Student: An arginine on a helix of our target, a cyclase from Flavobacteriaceae, sits ringed by nanobody side chains.

The target is: MAVVIVKHKVENYKKWEGFYNDDVQRRQNAGLKEIVHGRNVDSPNEVYLIFETDDAMKAREFLRDPELKEVMDEAGVLDKPEMIILEK

The starting nanobody is: QVQLVQSGGGLVQAGGSLRLSCAASVRLDSIDFMGWYRQAPGKQRELVADISSGGSALYADSGKGRFTISRDNAKNTVYLQMNRLKPEDTAVYYCHALRWGKPLDEAWGQGTQVTVSS

Modelled complex:
Amino acid sequence: MAVVIVKHKVENYKKWEGFYNDDVQRRQNAGLKEIVHGRNVDSPNEVYLIFETDDAMKAREFLRDPELKEVMDEAGVLDKPEMIILEK
Amino acid sequence: QVQLVQSGGGLVQAGGSLRLSCAASVRLDSIDFMGWYRQAPGKQRELVADISSGGSALYADSGKGRFTISRDNAKNTVYLQMNRLKPEDTAVYYCHALRWGKPLDEAWGQGTQVTVSS
């Protein structure tokens, strides 16, 4: 069991959340189960995503997929995401 | 644009060892993901080892305990040490790098054959 944390800034949270909610299949295919997503109360355009997974390599494969970059760009992600996998 | 040049590989008897090398045209600390894929005949390409920019490594179950990925920042080179090789490790091995940017900079090495005889 591993935990995946993604942090990035977005142009517009509601726009980003719409793209995120529409991209469920890609995450399911990668074995990612959402624990929570939300934004930093002190920096509202800063989004945090927390997932759990049984397969850290499959999660890494998802995170390094060039198509994910395309989806993030369309969703209005502004910066290079921080992408962390925690081993429990 | 990142370019990757691989070396190493070849024919080895089961139980043997090989080290694959992958030299990058840019500093390794500018690359977000580096790793090794392999593709056996009739199979899909699979990620077997990954090393983050921070130096932490992840391994597929097929190579866990036998494979070690490492990096040498001074030489801009990533290595895959493969020990206790098995015939099922026979495949073409590809180095892969992803640099997050606009545009995204993805690179593949040319591939190297690893053949493990029983």

What surrounds that arginine?

Tutor: Numbering sequentially along each chain, it is target R64, met by binder F33, Y37, L47, D50, H96 and L98. Target R60, K69 and K80 add more positive charge. All structures and binding outcomes here are a model's predictions, not measurements.

Student: The first variant is E106F. Binder E106, in CDR3, only grazes target P66.

Tutor: Predicted binding is reduced. The ring settles against P66, but binder Y37 loses its hydrogen bond to target R64 and contacts with target M83 disappear, which may outweigh the gain.

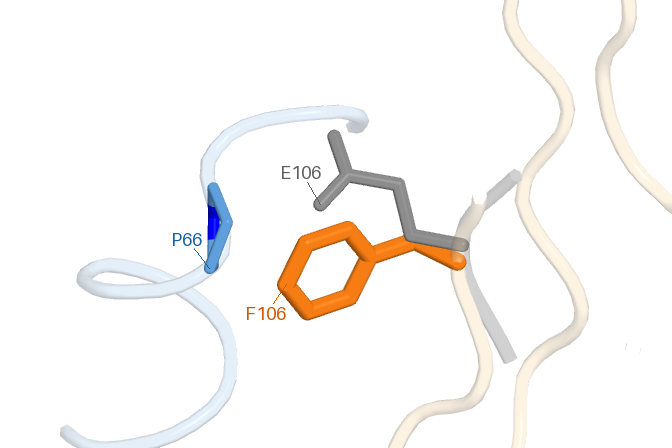
E106F beside target P66, with the old side chain gray, the new one orange and target residues blue. Throughout, dashed lines are the polar contacts of just the one model drawn; the text counts only contacts that most of the models share.

Student: What about F33D/L58M? F33 in CDR1 lies against target R60, L63, R64 and M83, and L58 in CDR2 against target A56, M57 and R60.

Tutor: It scores far below the start. Methionine keeps leucine's partners and adds target I85, while aspartate trades the ring's packing for a salt bridge to target K80. I suspect the lost ring, though the replacements aren't separated.

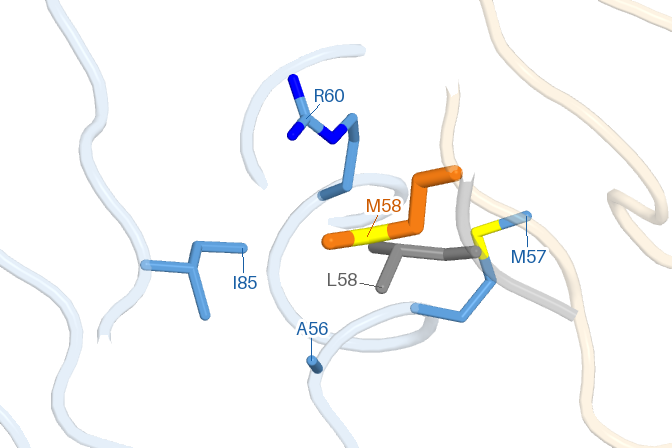
L58M with target A56, M57, R60 and I85.

Student: And M34D/W100Y? M34 in CDR1 brushes target R64, while W100 in CDR3 covers target K69, M72, K80, P81 and M83.

Tutor: Predicted binding is greatly reduced, and the nanobody cannot be placed reliably. The smaller ring might cover too little, or aspartate might disturb a normally buried position.

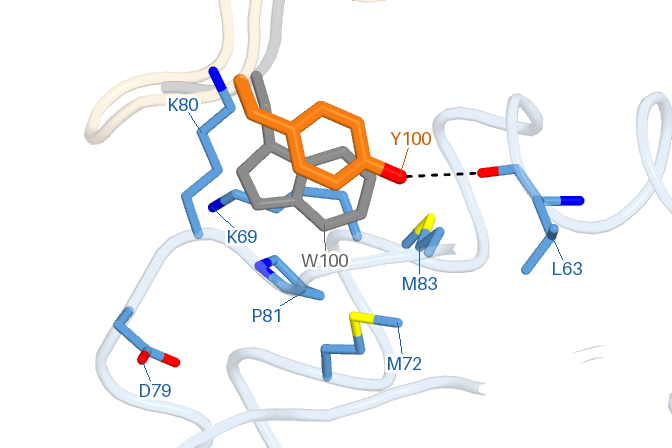
W100Y amid target residues including K69, M72, K80, P81 and M83.

Student: In G35N/D50S, G35 of CDR1 hardly reaches target R64, while D50 of CDR2 touches target M57 and forms salt bridges with R60 and R64.

Tutor: This is predicted to bind worse. Asparagine finds no lasting partner, and serine hydrogen-bonds to R60 but leaves R64. Removing a negative charge between arginines is a plausible cost.

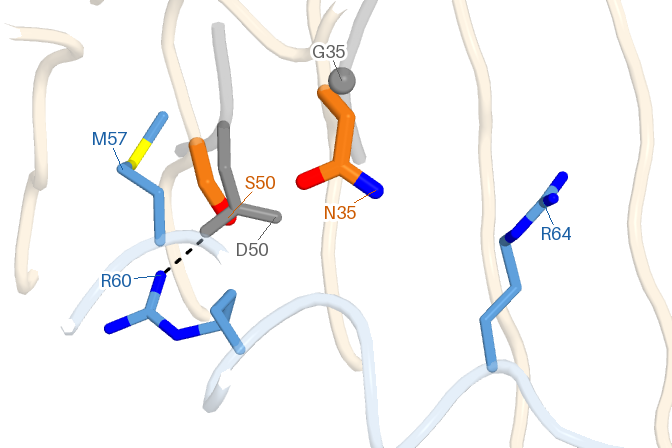
G35N/D50S with target M57, R60 and R64.

Student: How does K102R fare? That CDR3 lysine skims target K69 and D73.

Tutor: Predicted binding is essentially unchanged, so lysine stays. Arginine merely brushes target L78, suggesting that neither contributes much here.

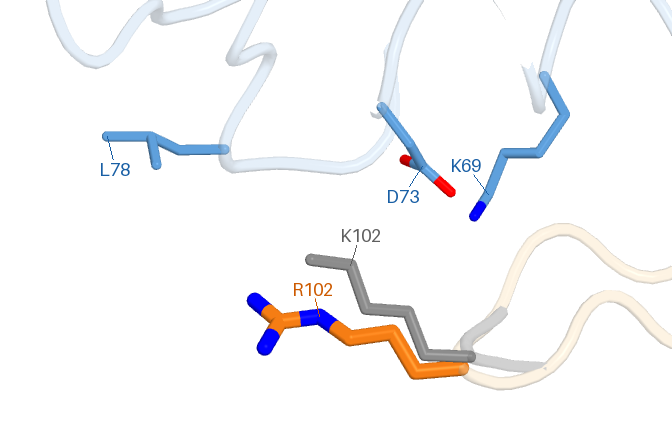
K102R with target K69, D73 and L78.

Student: What does G35F do, at the glycine just within reach of target R64?

Tutor: It scores below the start. The new ring lies against R64, but binder F33 and L47 lose their contact with it. Glycine may leave room that the arginine needs.

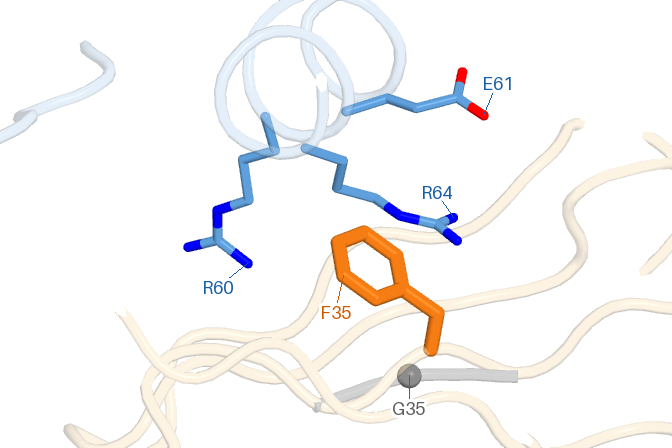
G35F with target R60, E61 and R64.

Student: Take L58I/Y59R in CDR2. Leucine rests on target A56, M57 and R60, and tyrosine grazes M57.

Tutor: Predicted binding is reduced. Isoleucine loses A56, arginine stays marginal, and binder L47 gains a backbone hydrogen bond to target E61. These small shifts don't clearly explain the drop.

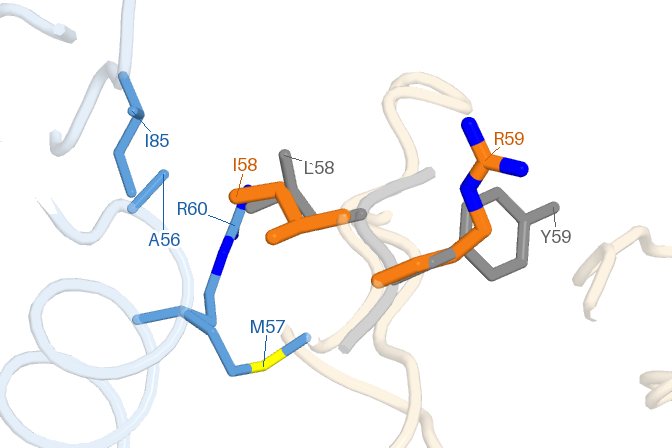
L58I/Y59R with target A56, M57, R60 and I85.

Student: And G101P? This CDR3 glycine's backbone hydrogen-bonds to target K69.

Tutor: It is predicted to bind far worse, with no dependable arrangement of the complex. Proline restricts the backbone and lacks an amide hydrogen, so it may distort the loop.

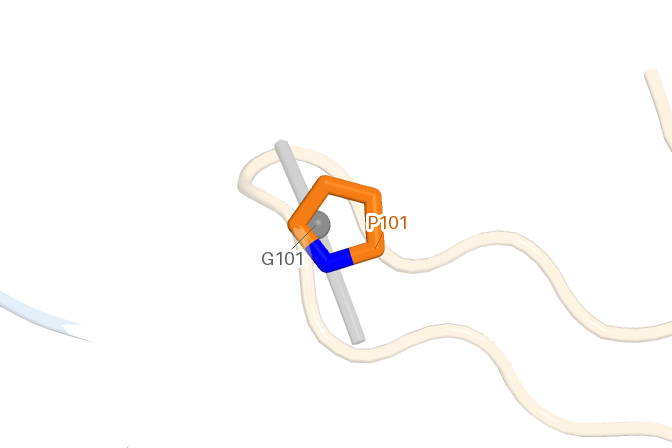
G101P, with no target residue near enough to draw.

Student: H96Y/L104A also changes CDR3, where H96 hydrogen-bonds to target R64 and L104 leans on target P66 and K69.

Tutor: It scores far below the start, and its placement is too uncertain to read contacts. Tyrosine could crowd R64, and alanine could leave P66 uncovered.

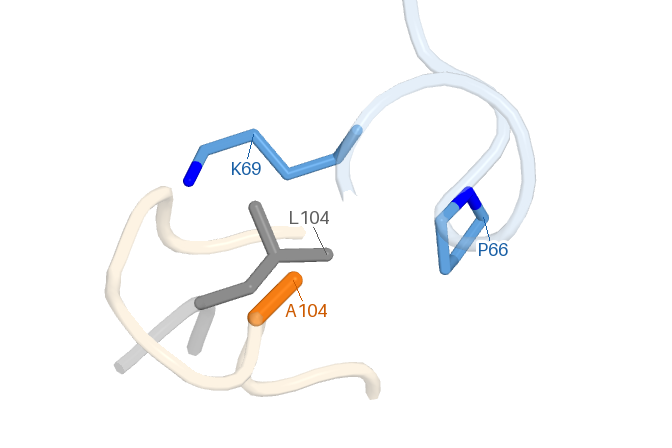
L104A with target P66 and K69.

Student: What of D50Q/S52Y in CDR2? D50 pairs with target R60 and R64, and S52 lightly touches R60.

Tutor: Predicted binding is sharply reduced, again without a trustworthy complex. Lost charge, added bulk beside R60, or both could be responsible.

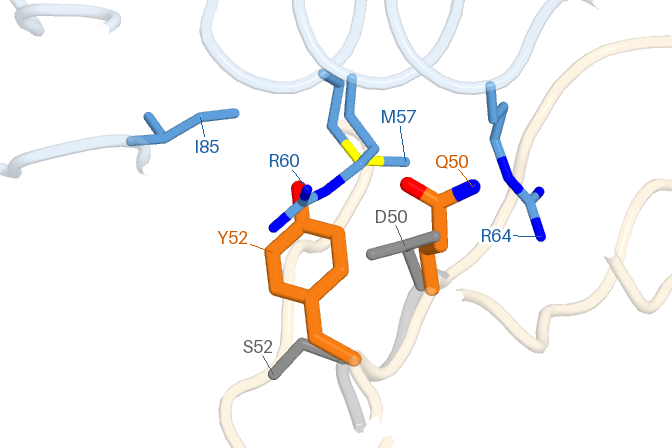
D50Q/S52Y laid onto the earlier pose, with target M57, R60, R64 and I85.

Student: L58I/G101K replaces the leucine on target A56, M57 and R60, and the glycine bonded to target K69.

Tutor: It scores about level with the start, which remains the best design so far. Isoleucine keeps those contacts, while lysine loses the hydrogen bond. That bond may be dispensable, which points to loop shape as proline's problem.

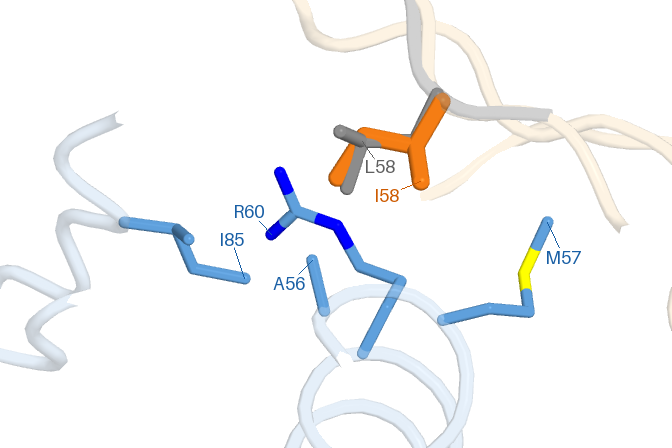
L58I with target A56, M57, R60 and I85.

Student: How about H96D/L98Y? Both CDR3 residues meet target R64, histidine by a hydrogen bond and leucine by packing.

Tutor: Predicted binding is improved, making this the best design so far. Aspartate forms a salt bridge with R64, and tyrosine lies against it. Binder W100 and K102 gain contacts with target D79 and V77 respectively, though binder F33 and Y37 lose some of theirs. An acid and a ring should both suit arginine, but neither can be credited alone.

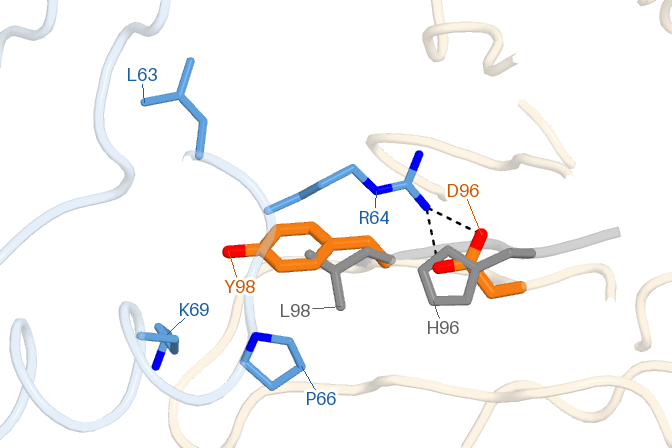
H96D/L98Y with target L63, R64, P66 and K69.

Student: From there, D96Y/E106L replaces that aspartate on target R64 and a glutamate now resting on target P66.

Tutor: It is predicted to bind worse. Tyrosine hydrogen-bonds to R64 but cannot pair with its charge, and leucine scarcely reaches P66. Either loss could matter.

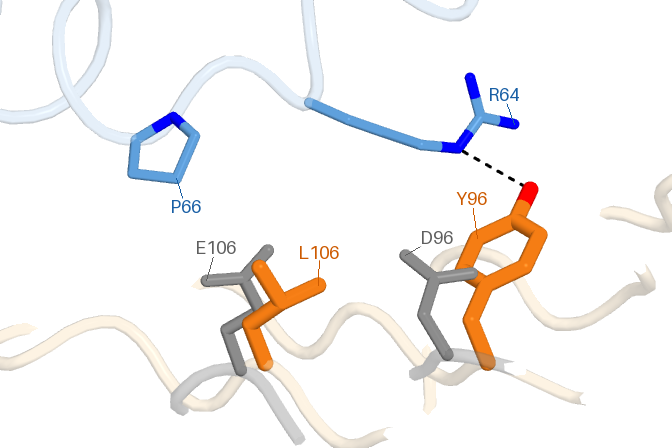
D96Y/E106L with target R64 and P66.

Student: And S52T/S53R? Neither CDR2 serine has a consistent target contact at this stage.

Tutor: It scores above the best design so far and takes its place. Threonine just brushes target R60, and arginine sits near target K80, a like charge. The contacts don't explain this gain.

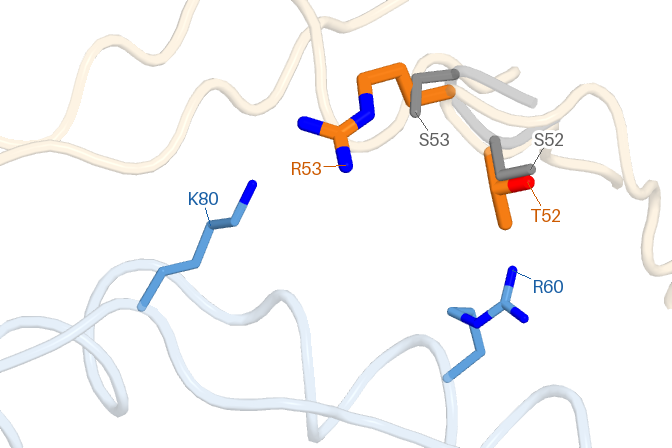
S52T/S53R with target R60 and K80.

Student: What does E106F do in this background, with the glutamate lying against target P66?

Tutor: Predicted binding is improved, and the replacement is carried forward. The ring rests on P66 as before, but now binder Y37 gains the hydrogen bond to target R64 that it lost the first time. The intervening replacements may let both contacts coexist.

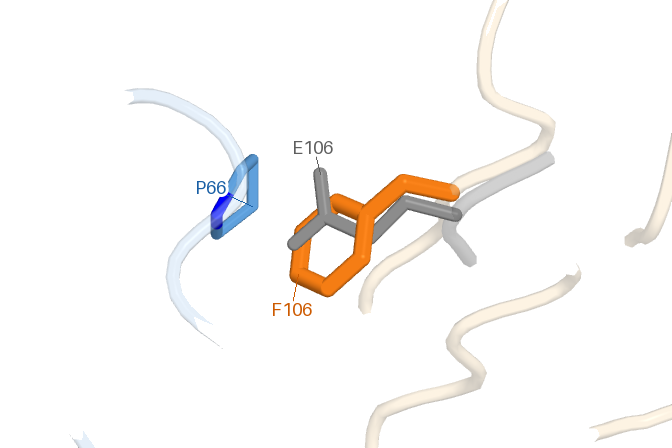
E106F beside target P66.

Student: Then D96Y/L104Q? D96 forms its salt bridge with target R64, and L104 touches target P66 and K69.

Tutor: It scores far below the best design so far. Glutamine keeps leucine's partners but is more polar, and tyrosine hydrogen-bonds to R64 without the salt bridge. Every variant with Y96 has fallen, suggesting a poor fit, though each carried another replacement.

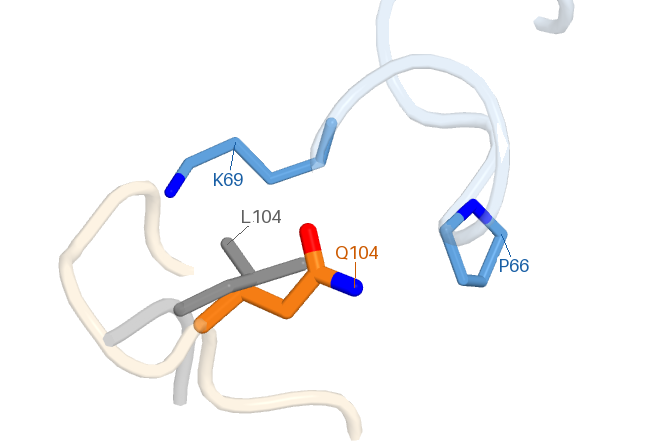
L104Q with target P66 and K69.

Student: What about W100E? The tryptophan now spans target K69, D79, K80 and P81.

Tutor: Predicted binding is greatly reduced. Glutamate forms a salt bridge with K69 but loses D79 and P81. Broad coverage apparently matters more here than charge pairing.

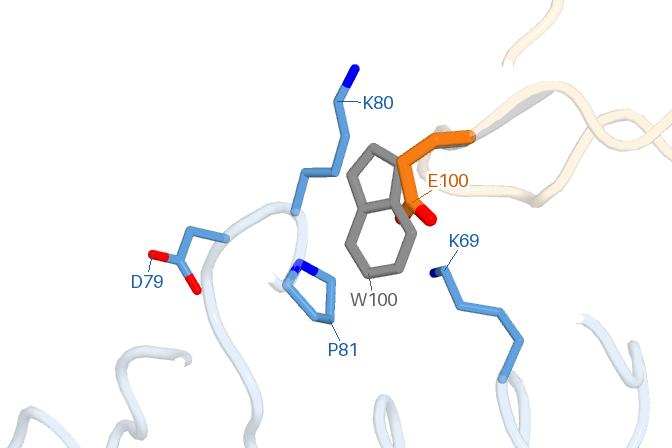
W100E with target K69, D79, K80 and P81.

Student: And F33E, where the ring lies against target R60 and R64?

Tutor: It is predicted to bind far worse, despite new salt bridges to both arginines. Binder D32 loses its salt bridge to target K80, and binder Y37 its bond to R64. With binder D50 and D96 already supplying charge, the ring's packing is probably worth more than another acid.

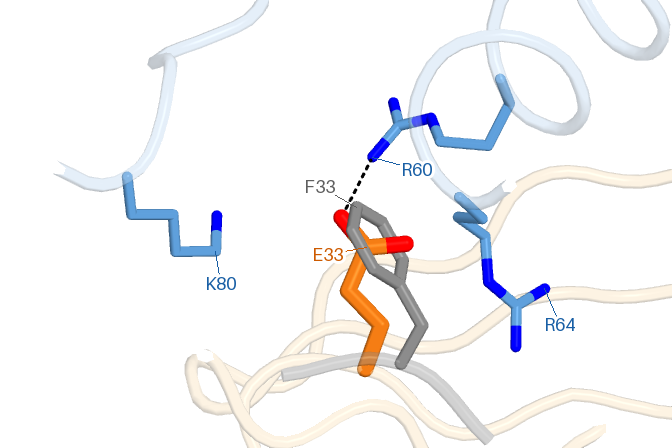
F33E with target R60, R64 and K80.

Student: In T52R/L58Y, the threonine grazes target R60 and the leucine sits on target A56, M57 and R60.

Tutor: It scores far below the best design so far, and the nanobody adopts a different pose. Arginine pairs with target E17, while tyrosine meets target R39, V41 and P44. The larger side chains may not fit the original site.

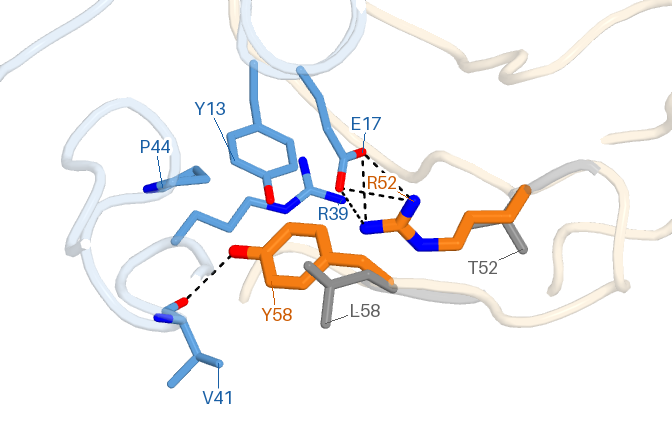
T52R/L58Y with the old binder laid onto the new pose, beside target Y13, E17, R39, V41 and P44.

Student: Which design is best overall?

Tutor: The one carrying S52T/S53R/H96D/L98Y/E106F, which is predicted to bind far better than the start, with a confidently modelled interface.

Its sequence is: QVQLVQSGGGLVQAGGSLRLSCAASVRLDSIDFMGWYRQAPGKQRELVADITRGGSALYADSGKGRFTISRDNAKNTVYLQMNRLKPEDTAVYYCDAYRWGKPLDFAWGQGTQVTVSS

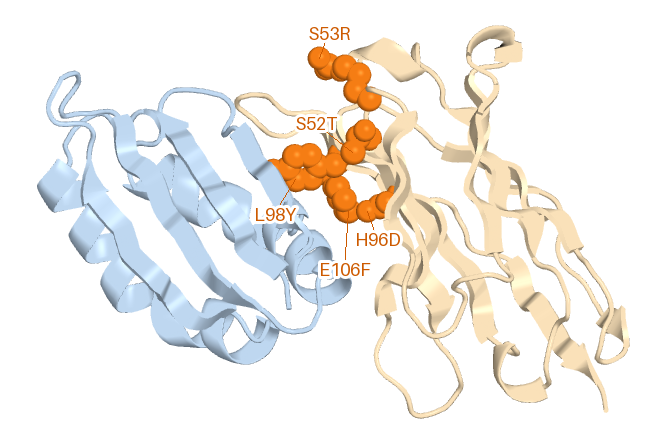
The final complex, target pale blue and binder pale orange, with side chains that differ from the start as orange spheres.

Student: So what does this target want from a binder?

Tutor: The predictions favor acids at binder positions 50 and 96, facing target R60 and R64, with aromatic rings at binder 33 and 98 alongside. They favor tryptophan at 100 across target K69, K80 and P81, an aliphatic residue at 58 against target M57, and leucine at 104 on target P66. Phenylalanine at 106 helps only in the later background, and binder T52 and R53 help as a pair for unclear reasons.

They disfavor bulk at binder 35, proline at 101, and the variants with tyrosine at 96 or large residues at 52. Above all, they disfavor trading the rings at 33 and 100 for acids: even on this positively charged site, new salt bridges don't appear to repay the lost packing.